Client: The target is a DUF2787 domain-containing protein: MSQLTFATSTLPISHKLHDLLNEQFRASSLSSPALEGQLLLVFHFRDKAYSAENGGFHPVEIALSKMADAWHIDYLTEFAYFGHPYPELERCLDFDFQREEFFAAYQGWHPIKGSHEAQSLYQLWEHNFLAYVEMGVFDDITLR

The starting binder is a nanobody, numbered sequentially: EVQLVESGGGLVQAGGSLRLSCVASGIILNDFWLAWYRQPPGNERDWVATILGGLTFYADSVKGRFTVSRDNAKNTLYLQMNSLEPEDTATYYCWDYMLDIWGQGTLVTVSS

Structure prediction before any mutation:
């Protein structure tokens, strides 16, 4: 069974996050040797009960691209419902490694490179995300 | 059963100060993302200030006059409002990332 080998990132991505992604990858049909030409992977973590009216856990998308012999995390994006009177699911927090910036709703894009604040923010976000996964709050996890 | 409770509003003269407080009933406010919004009479809800991790952000209209902060020991989010103007008259709401809901708010009226 195939395993993802990760390149280093400009934020402190933990081995626990890498292990989670590998667990989901190994459980998917995309880990088949017949699909070794795959260059993109997108993980979706969803709480099916999440809605603008009732709240819930925000969906998360994590995208990887393969370059040379390693997988790069391109972004980790969290979405939430915004707007009046018709809330729509939109990006609320985004750590984008292709841009080397993070996005927060209402605050816009901010640099990651050389920012201790961005590192601390990411570590807190990742800690919470992994805790939610472990609690089982995401009842719909897909990979494409 | 869980709700956000804002307090500290009232009537104040222009140039004055107020400190608003926010707590969550029955739970601890999250330590990641908290914000203040306001809704002026007859208008839509506007963003005021945010704590995101260790970072703070402010709307241009309040920058330099308002300070958002959190007291973890008291499980309370604060908004210190200085140099108040009549245009700051609004109902103020706090927002908690985990709850993703709104409370009743606390009314601030700034008289000239």
């Amino acid at each position: 069974m195939s395993q993802l080998t990760f390149a280093t990132s400009t934020l402190p991505i933990s081995h626990k996050l890498h292990d989670l992604l590998n667990e989901q990858f190994r459980a998917s049909s995309l880990s088949s040797p017949a699909l070794e030409g795959q260059l993109l992977l997108v993980f979706h973590f969803r709480d099916k009960a999440y809605s603008a009216e009732n709240g819930g856990f925000h969906p998360v998308e994590i995208a990887l691209s393969k370059m040379a012999d390693a997988w790069h995390i391109d972004y980790l994006t969290e979405f939430a419902y915004f707007g009046h009177p018709y809330p729509e699911l939109e990006r609320c927090l985004d750590f984008d490694f292709q841009r080397e910036e993070f996005f927060a709703a209402y605050q816009g894009w901010h640099p990651i490179k050389g920012s201790h604040e961005a590192q601390s923010l990411y570590q807190l976000w990742e800690h919470n995300f992994l805790a939610y996964v472990e609690m089982g709050v995401f009842d719909d996890i897909t990979l494409r | 059963e869980v709700q956000l409770v804002e307090s500290g509003g009232g009537l104040v003269q222009a140039g004055g100060s107020l400190r608003l407080s926010c707590v969550a009933s029955g739970i601890i406010l999250n330590d990641f993302w908290l914000a203040w919004y306001r809704q002026p009479p007859g208008n839509e809800r506007d963003w005021v200030a945010t704590i995101l991790g260790g970072l703070t952000f402010y709307a241009d209209s309040v920058k330099g006059r308002f300070t958002v902060s959190r007291d973890n020991a008291k499980n309370t989010l604060y908004l210190q409002m200085n140099s108040l103007e009549p245009e700051d008259t609004a109902t103020y709401y706090c927002w908690d990332y985990m709850l993703d809901i709104w409370g009743q708010g606390t009314l601030v009226t700034v008289s000239s």

Consultant: All structures and binding changes discussed here are predictions, not measurements.

Client: Is p.Phe32Met likely to make the binder stickier toward the target?

Consultant: Yes, it is predicted to be stickier, and this candidate becomes the template for further mutations. In CDR1, both side chains rest against the target's Leu93, Leu121, Leu124 and Trp125. The unchanged contacts don't explain the gain, though flexible methionine may fit this hydrophobic patch more comfortably.

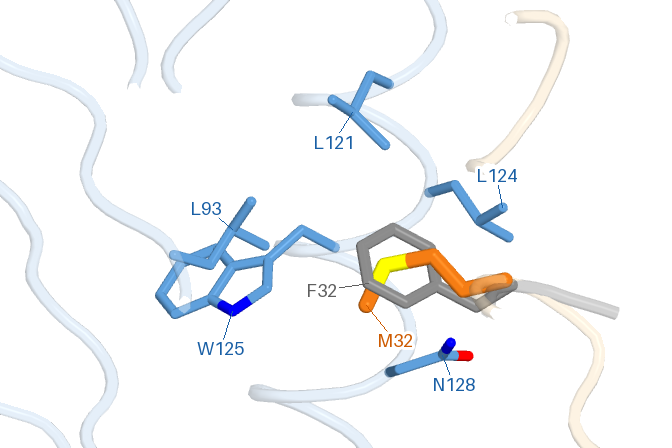
Binder mutation p.Phe32Met, old side chain gray and new orange, with target Leu93, Leu121, Leu124 and Trp125 in blue. Each close-up shows one of several predicted models, with close polar atoms joined by dashes; the description keeps to bonds found in a majority of the models.

Client: Could p.Tyr97Lys cost the binder some of its grip?

Consultant: Yes, the predicted grip loosens sharply, so the template stays. Tyr97 in CDR3 lies against target His58 and Glu78, hydrogen-bonding to the latter. Lysine might seem a natural partner for that glutamate, but the candidate has no reliably modelled position, leaving the cause uncertain.

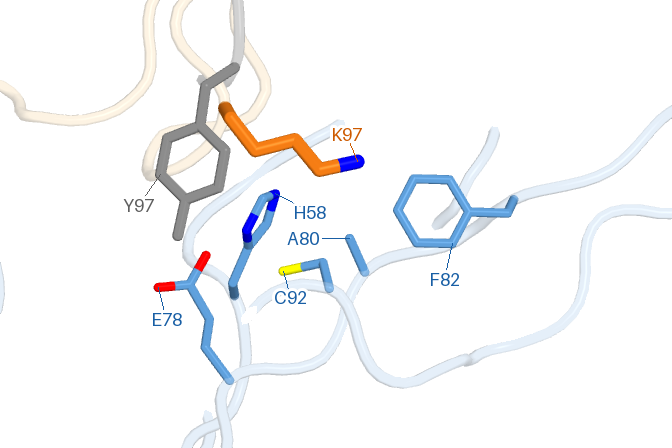
Binder mutation p.Tyr97Lys near target His58 and Glu78.

Client: Hypothetically, would p.Trp33Phe with p.Phe57Tyr make binding worse or better?

Consultant: Far worse in the prediction, and neither is kept. The template's Trp33 touches target Cys92, Leu93, Ala104 and Ala105, while its Phe57 in CDR2 meets target Gln107 and His110. The candidate cannot be placed with confidence, and neither mutation can be blamed individually.

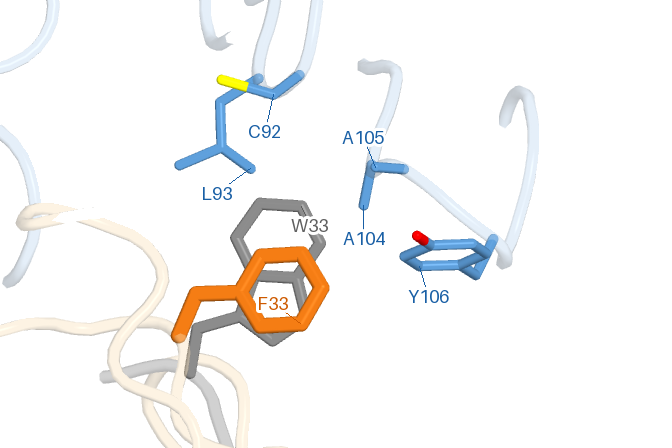
Binder mutation p.Trp33Phe near target Cys92, Leu93, Ala104 and Ala105.

Client: What would you expect if p.Tyr97Asp were applied?

Consultant: Expect weaker binding, so the template keeps tyrosine. Aspartate hydrogen-bonds to target His58, but gives up the ring's packing and brings negative charge close to target Glu78. Despite new contacts elsewhere, binder Thr50 also loses target Gln107. Those costs may outweigh the gains in this template.

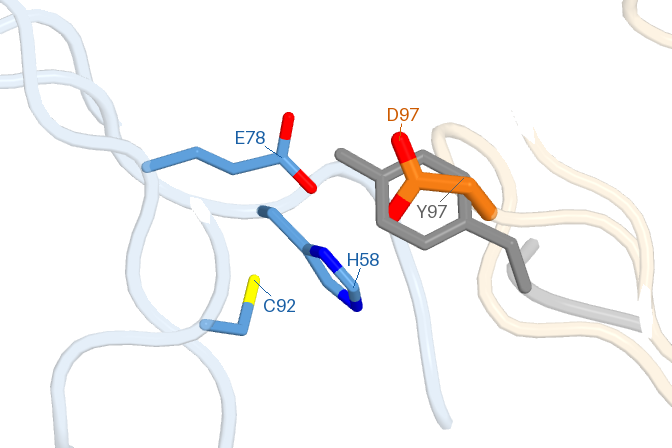
Binder mutation p.Tyr97Asp near target His58, Glu78 and Cys92.

Client: Are p.Gly54Ser and p.Leu99Pro together likely to make it stickier?

Consultant: Yes, much stickier by prediction, and both enter the template. Neither old residue has a steady target contact. Now Ser54 grazes target Glu117, and Pro99 sits against the target's Phe57. Binder Asn30 gains a hydrogen bond to target Tyr132, and framework Tyr37 and Trp47 meet target Tyr106, though some other packing disappears. Proline may favorably stiffen CDR3, but the credit belongs to the pair.

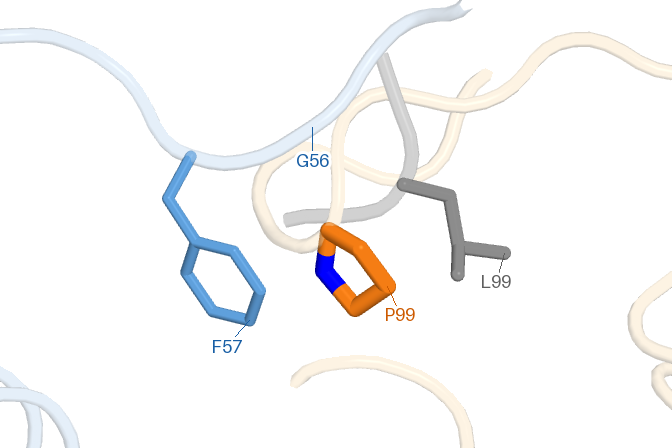
Binder mutation p.Leu99Pro near target Gly56 and Phe57, with the old binder overlaid on the new pose.

Client: Could p.Asp100Leu cost it some grip?

Consultant: Yes, the modelled grip loosens greatly, and the mutation is dropped. Binder Asp100 nestles against target Tyr50 and His58, hydrogen-bonding to both, while its backbone bonds to that of target Gly56. Leucine only skims Tyr50 and His58, suggesting that this spot needs a hydrogen-bond acceptor.

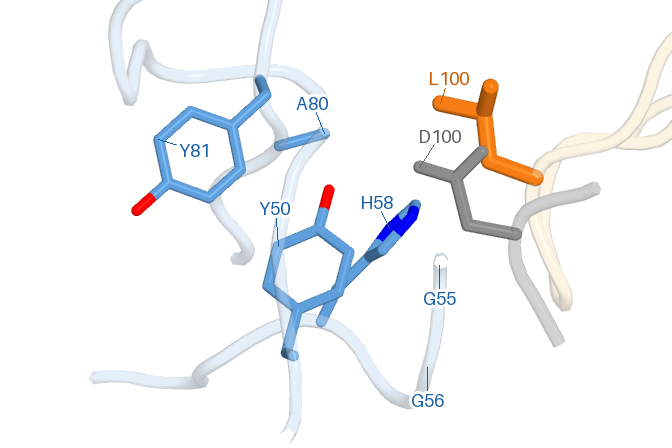
Binder mutation p.Asp100Leu near target Tyr50, Gly56 and His58.

Client: Would p.Leu55Trp make binding worse or better?

Consultant: Better, as computed, and it joins the template. Leu55 in CDR2 touches target Glu117; tryptophan keeps that contact and reaches target Phe102 and Ala118. Its broad ring plausibly covers more nonpolar surface. Elsewhere, CDR1 gains packing, while binder Thr50 loses target Gln107.

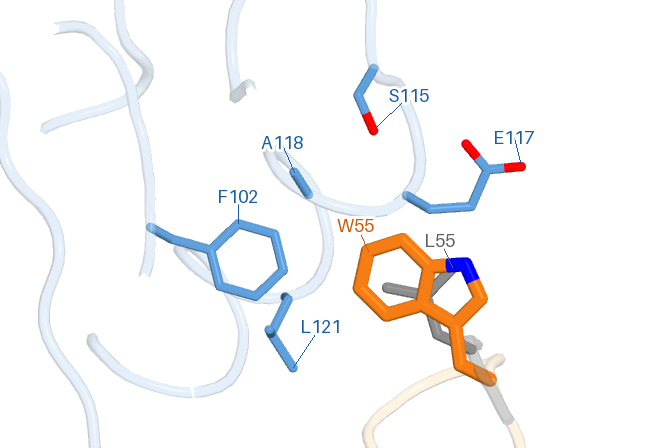
Binder mutation p.Leu55Trp near target Phe102, Glu117 and Ala118.

Client: What would you expect from p.Met32Tyr with p.Phe57Gln?

Consultant: Expect much weaker binding, so neither carries forward. Binder Tyr32 retains the target helix contacts but loses target Leu93. Binder Gln57 adds a hydrogen bond to target Gln107, while binder Asp31 loses its bond to target Asn128. Tyrosine may suit the hydrophobic patch poorly, but either mutation could be responsible.

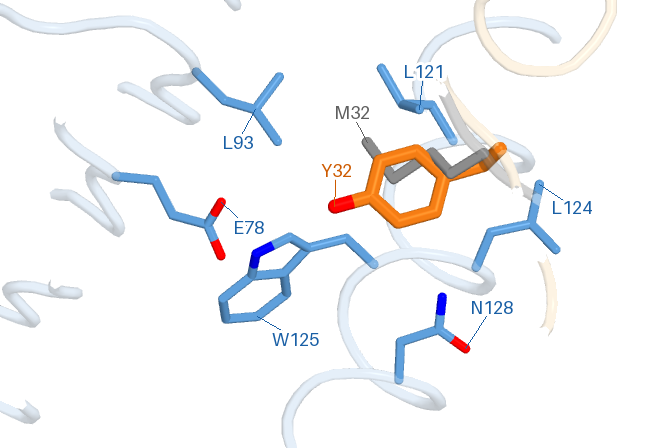
Binder mutation p.Met32Tyr near target Leu93, Leu121, Leu124 and Trp125.

Client: Is p.Phe57Leu likely to make the binder stickier?

Consultant: No, it is predicted to be far less sticky, and phenylalanine stays. Leucine still touches target Gln107, but binder Trp47 loses that residue and binder Trp55 loses target Ala118. The aromatic ring may help position those tryptophans.

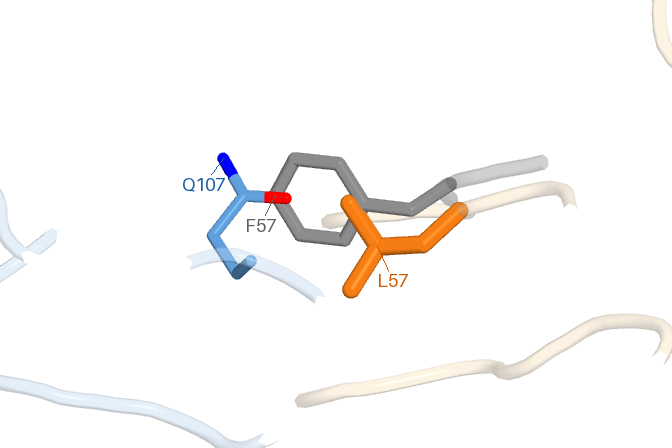
Binder mutation p.Phe57Leu near target Gln107.

Client: Could p.Pro99Thr cost the binder some grip?

Consultant: Yes, the predicted loss is large, so proline remains. Binder Pro99 leans on target Phe57, whereas the threonine candidate yields no trustworthy arrangement. That fits a role for proline in shaping the loop, without establishing it.

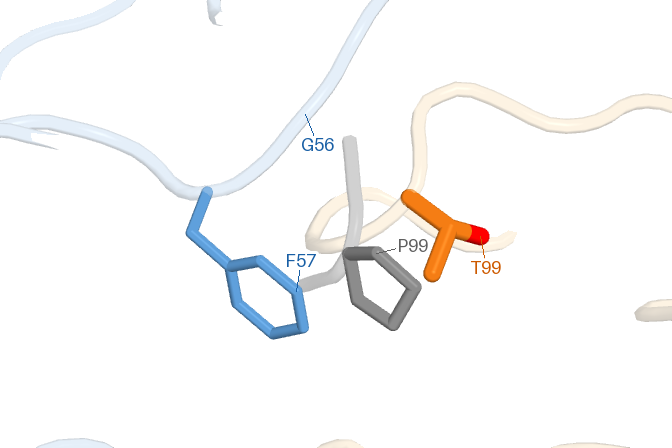
Binder mutation p.Pro99Thr near target Gly56 and Phe57.

Client: Hypothetically, is binding worse or better with p.Tyr97His?

Consultant: Worse, by prediction, leaving the template unchanged. Histidine preserves the hydrogen bond to target Glu78 and the backbone bond to target His58, but loses tyrosine's packing against target His58 and Cys92. The smaller ring may fill this space less well.

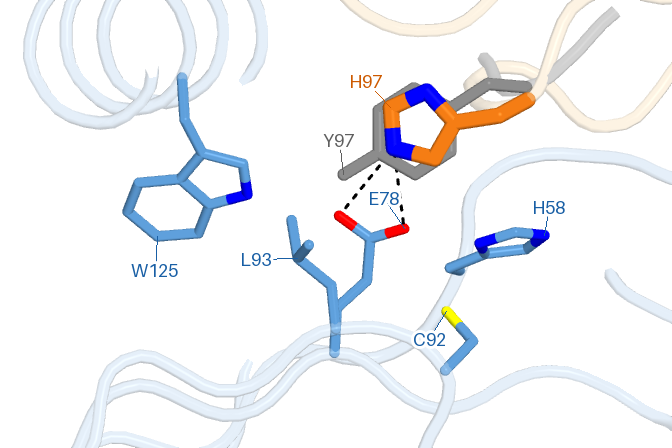
Binder mutation p.Tyr97His near target His58, Glu78 and Cys92.

Client: What would you expect with p.Phe57Thr?

Consultant: Expect weaker binding, so it is set aside. Threonine keeps contact with target Gln107 and adds a hydrogen bond to it. Yet, as with leucine, binder Trp47 and Trp55 lose target Gln107 and Ala118, respectively. The bond apparently cannot replace the ring's support.

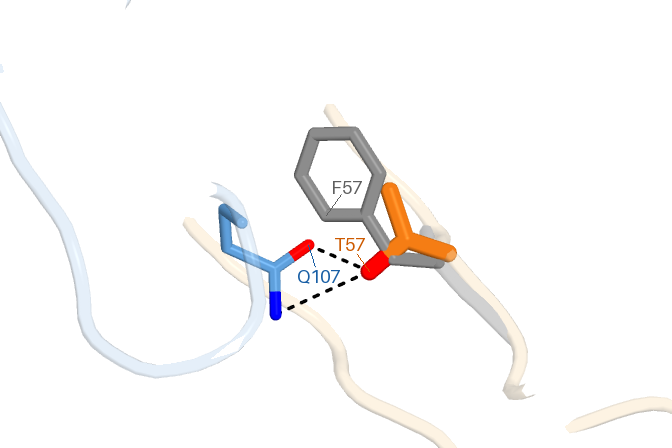
Binder mutation p.Phe57Thr near target Gln107.

Client: Is p.Tyr97Asp combined with p.Asp100Glu likely to make it stickier?

Consultant: Yes, the prediction is stickier, and this becomes the template. Binder Glu100 preserves aspartate's bonds to target Tyr50, His58 and Gly56. Binder Asp97 trades ring packing for a side-chain hydrogen bond to His58, still near the like charge of target Glu78. Binder Trp55, Met98 and Pro99 gain contacts with target Leu121, Glu78 and Gly56, respectively.

Since Asp97 alone fares worse in an earlier template, context seems to matter. Longer glutamate may let CDR3 settle differently, but the intervening mutations could also contribute.

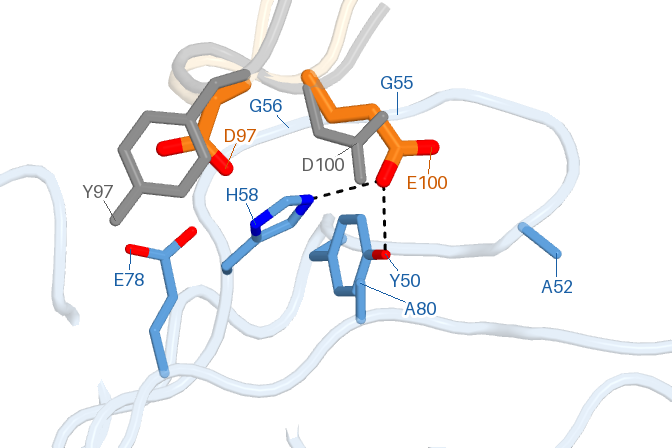
Binder mutations p.Tyr97Asp and p.Asp100Glu near target Tyr50, Gly56, His58 and Glu78.

Client: Could p.Asn30Leu with p.Asp31Ala cost some grip?

Consultant: Yes, the computed grip loosens severely, and both are discarded. In the template, Asn30 hydrogen-bonds to target Tyr132, while Asp31 bonds to target Asn128 and touches target Leu124. Leu30 instead meets target Leu124 and His127, with a backbone bond to Asn128, and Ala31 scarcely reaches Leu124. The new contacts probably cannot repay the lost side-chain hydrogen bonds, though the mutations' effects are not separable.

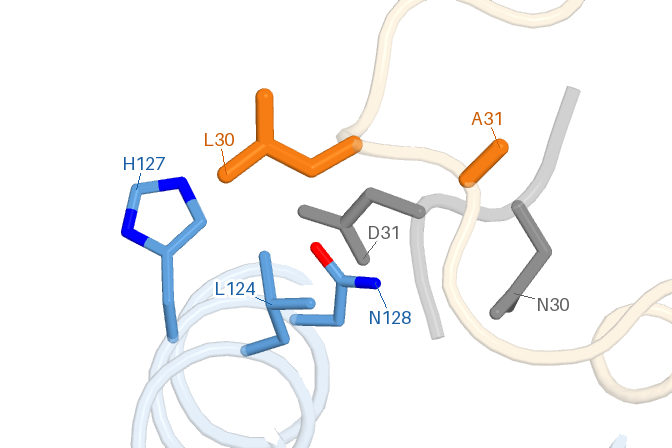
Binder mutations p.Asn30Leu and p.Asp31Ala near target Leu124, His127 and Asn128, with the old binder overlaid on the new pose.

Client: Would p.Leu52Ile with p.Asp97Ala make binding worse or better?

Consultant: Neither: predicted binding is about the same, and the template stays. Binder Ile52 touches target Leu121 as leucine does. Ala97 keeps the backbone bond to target His58, shedding both the side-chain bond and the charge near target Glu78. Those effects may cancel, although the paired mutation clouds that reading.

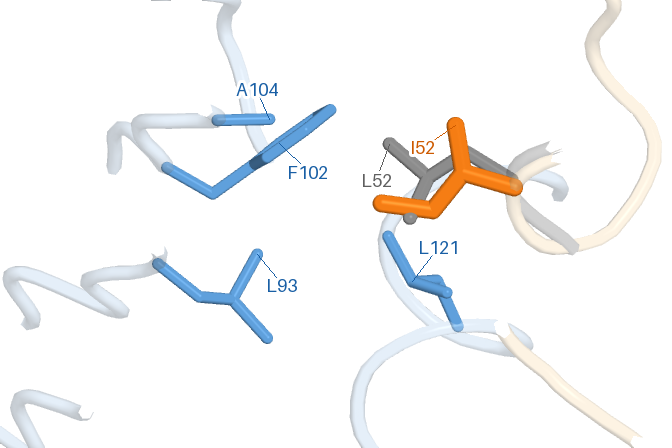
Binder mutation p.Leu52Ile near target Leu93, Phe102 and Leu121.

Client: Which design comes out best overall?

Consultant: The template carrying p.Phe32Met, p.Gly54Ser, p.Leu55Trp, p.Tyr97Asp, p.Leu99Pro and p.Asp100Glu, with a confidently modelled interface and far better predicted binding than the start: EVQLVESGGGLVQAGGSLRLSCVASGIILNDMWLAWYRQPPGNERDWVATILGSWTFYADSVKGRFTVSRDNAKNTLYLQMNSLEPEDTATYYCWDDMPEIWGQGTLVTVSS

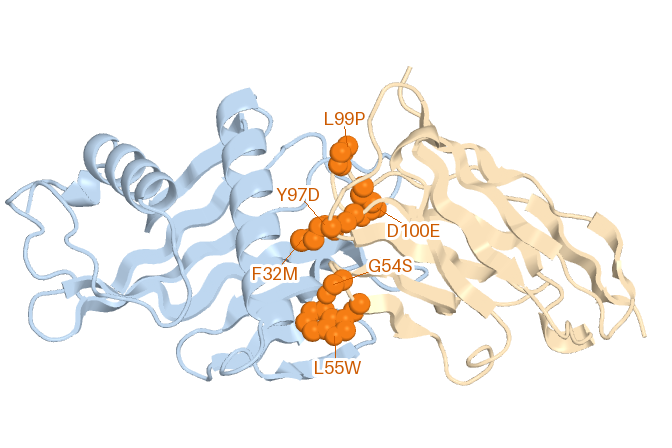
The final complex, target pale blue and binder pale orange, with side chains that differ from the start as orange spheres.

Client: What does this target want from a binder?

Consultant: The predictions favor flexible, hydrophobic methionine at binder position 32 against the target's leucines and Trp125, with Trp33 alongside. They favor broad tryptophan at 55 and phenylalanine at 57, apparently supporting its neighbors. In CDR3, they favor proline at 99 against target Phe57, and an acidic residue at 100 bonding to target Tyr50 and His58. Binder position 97 depends on context: tyrosine beats lysine, histidine and aspartate as single mutations, yet aspartate does well alongside Glu100.

They disfavor leucine or threonine at binder position 57, threonine at 99, and nonpolar replacements at 100 or for the polar pair at 30 and 31, which bonds to target Tyr132 and Asn128.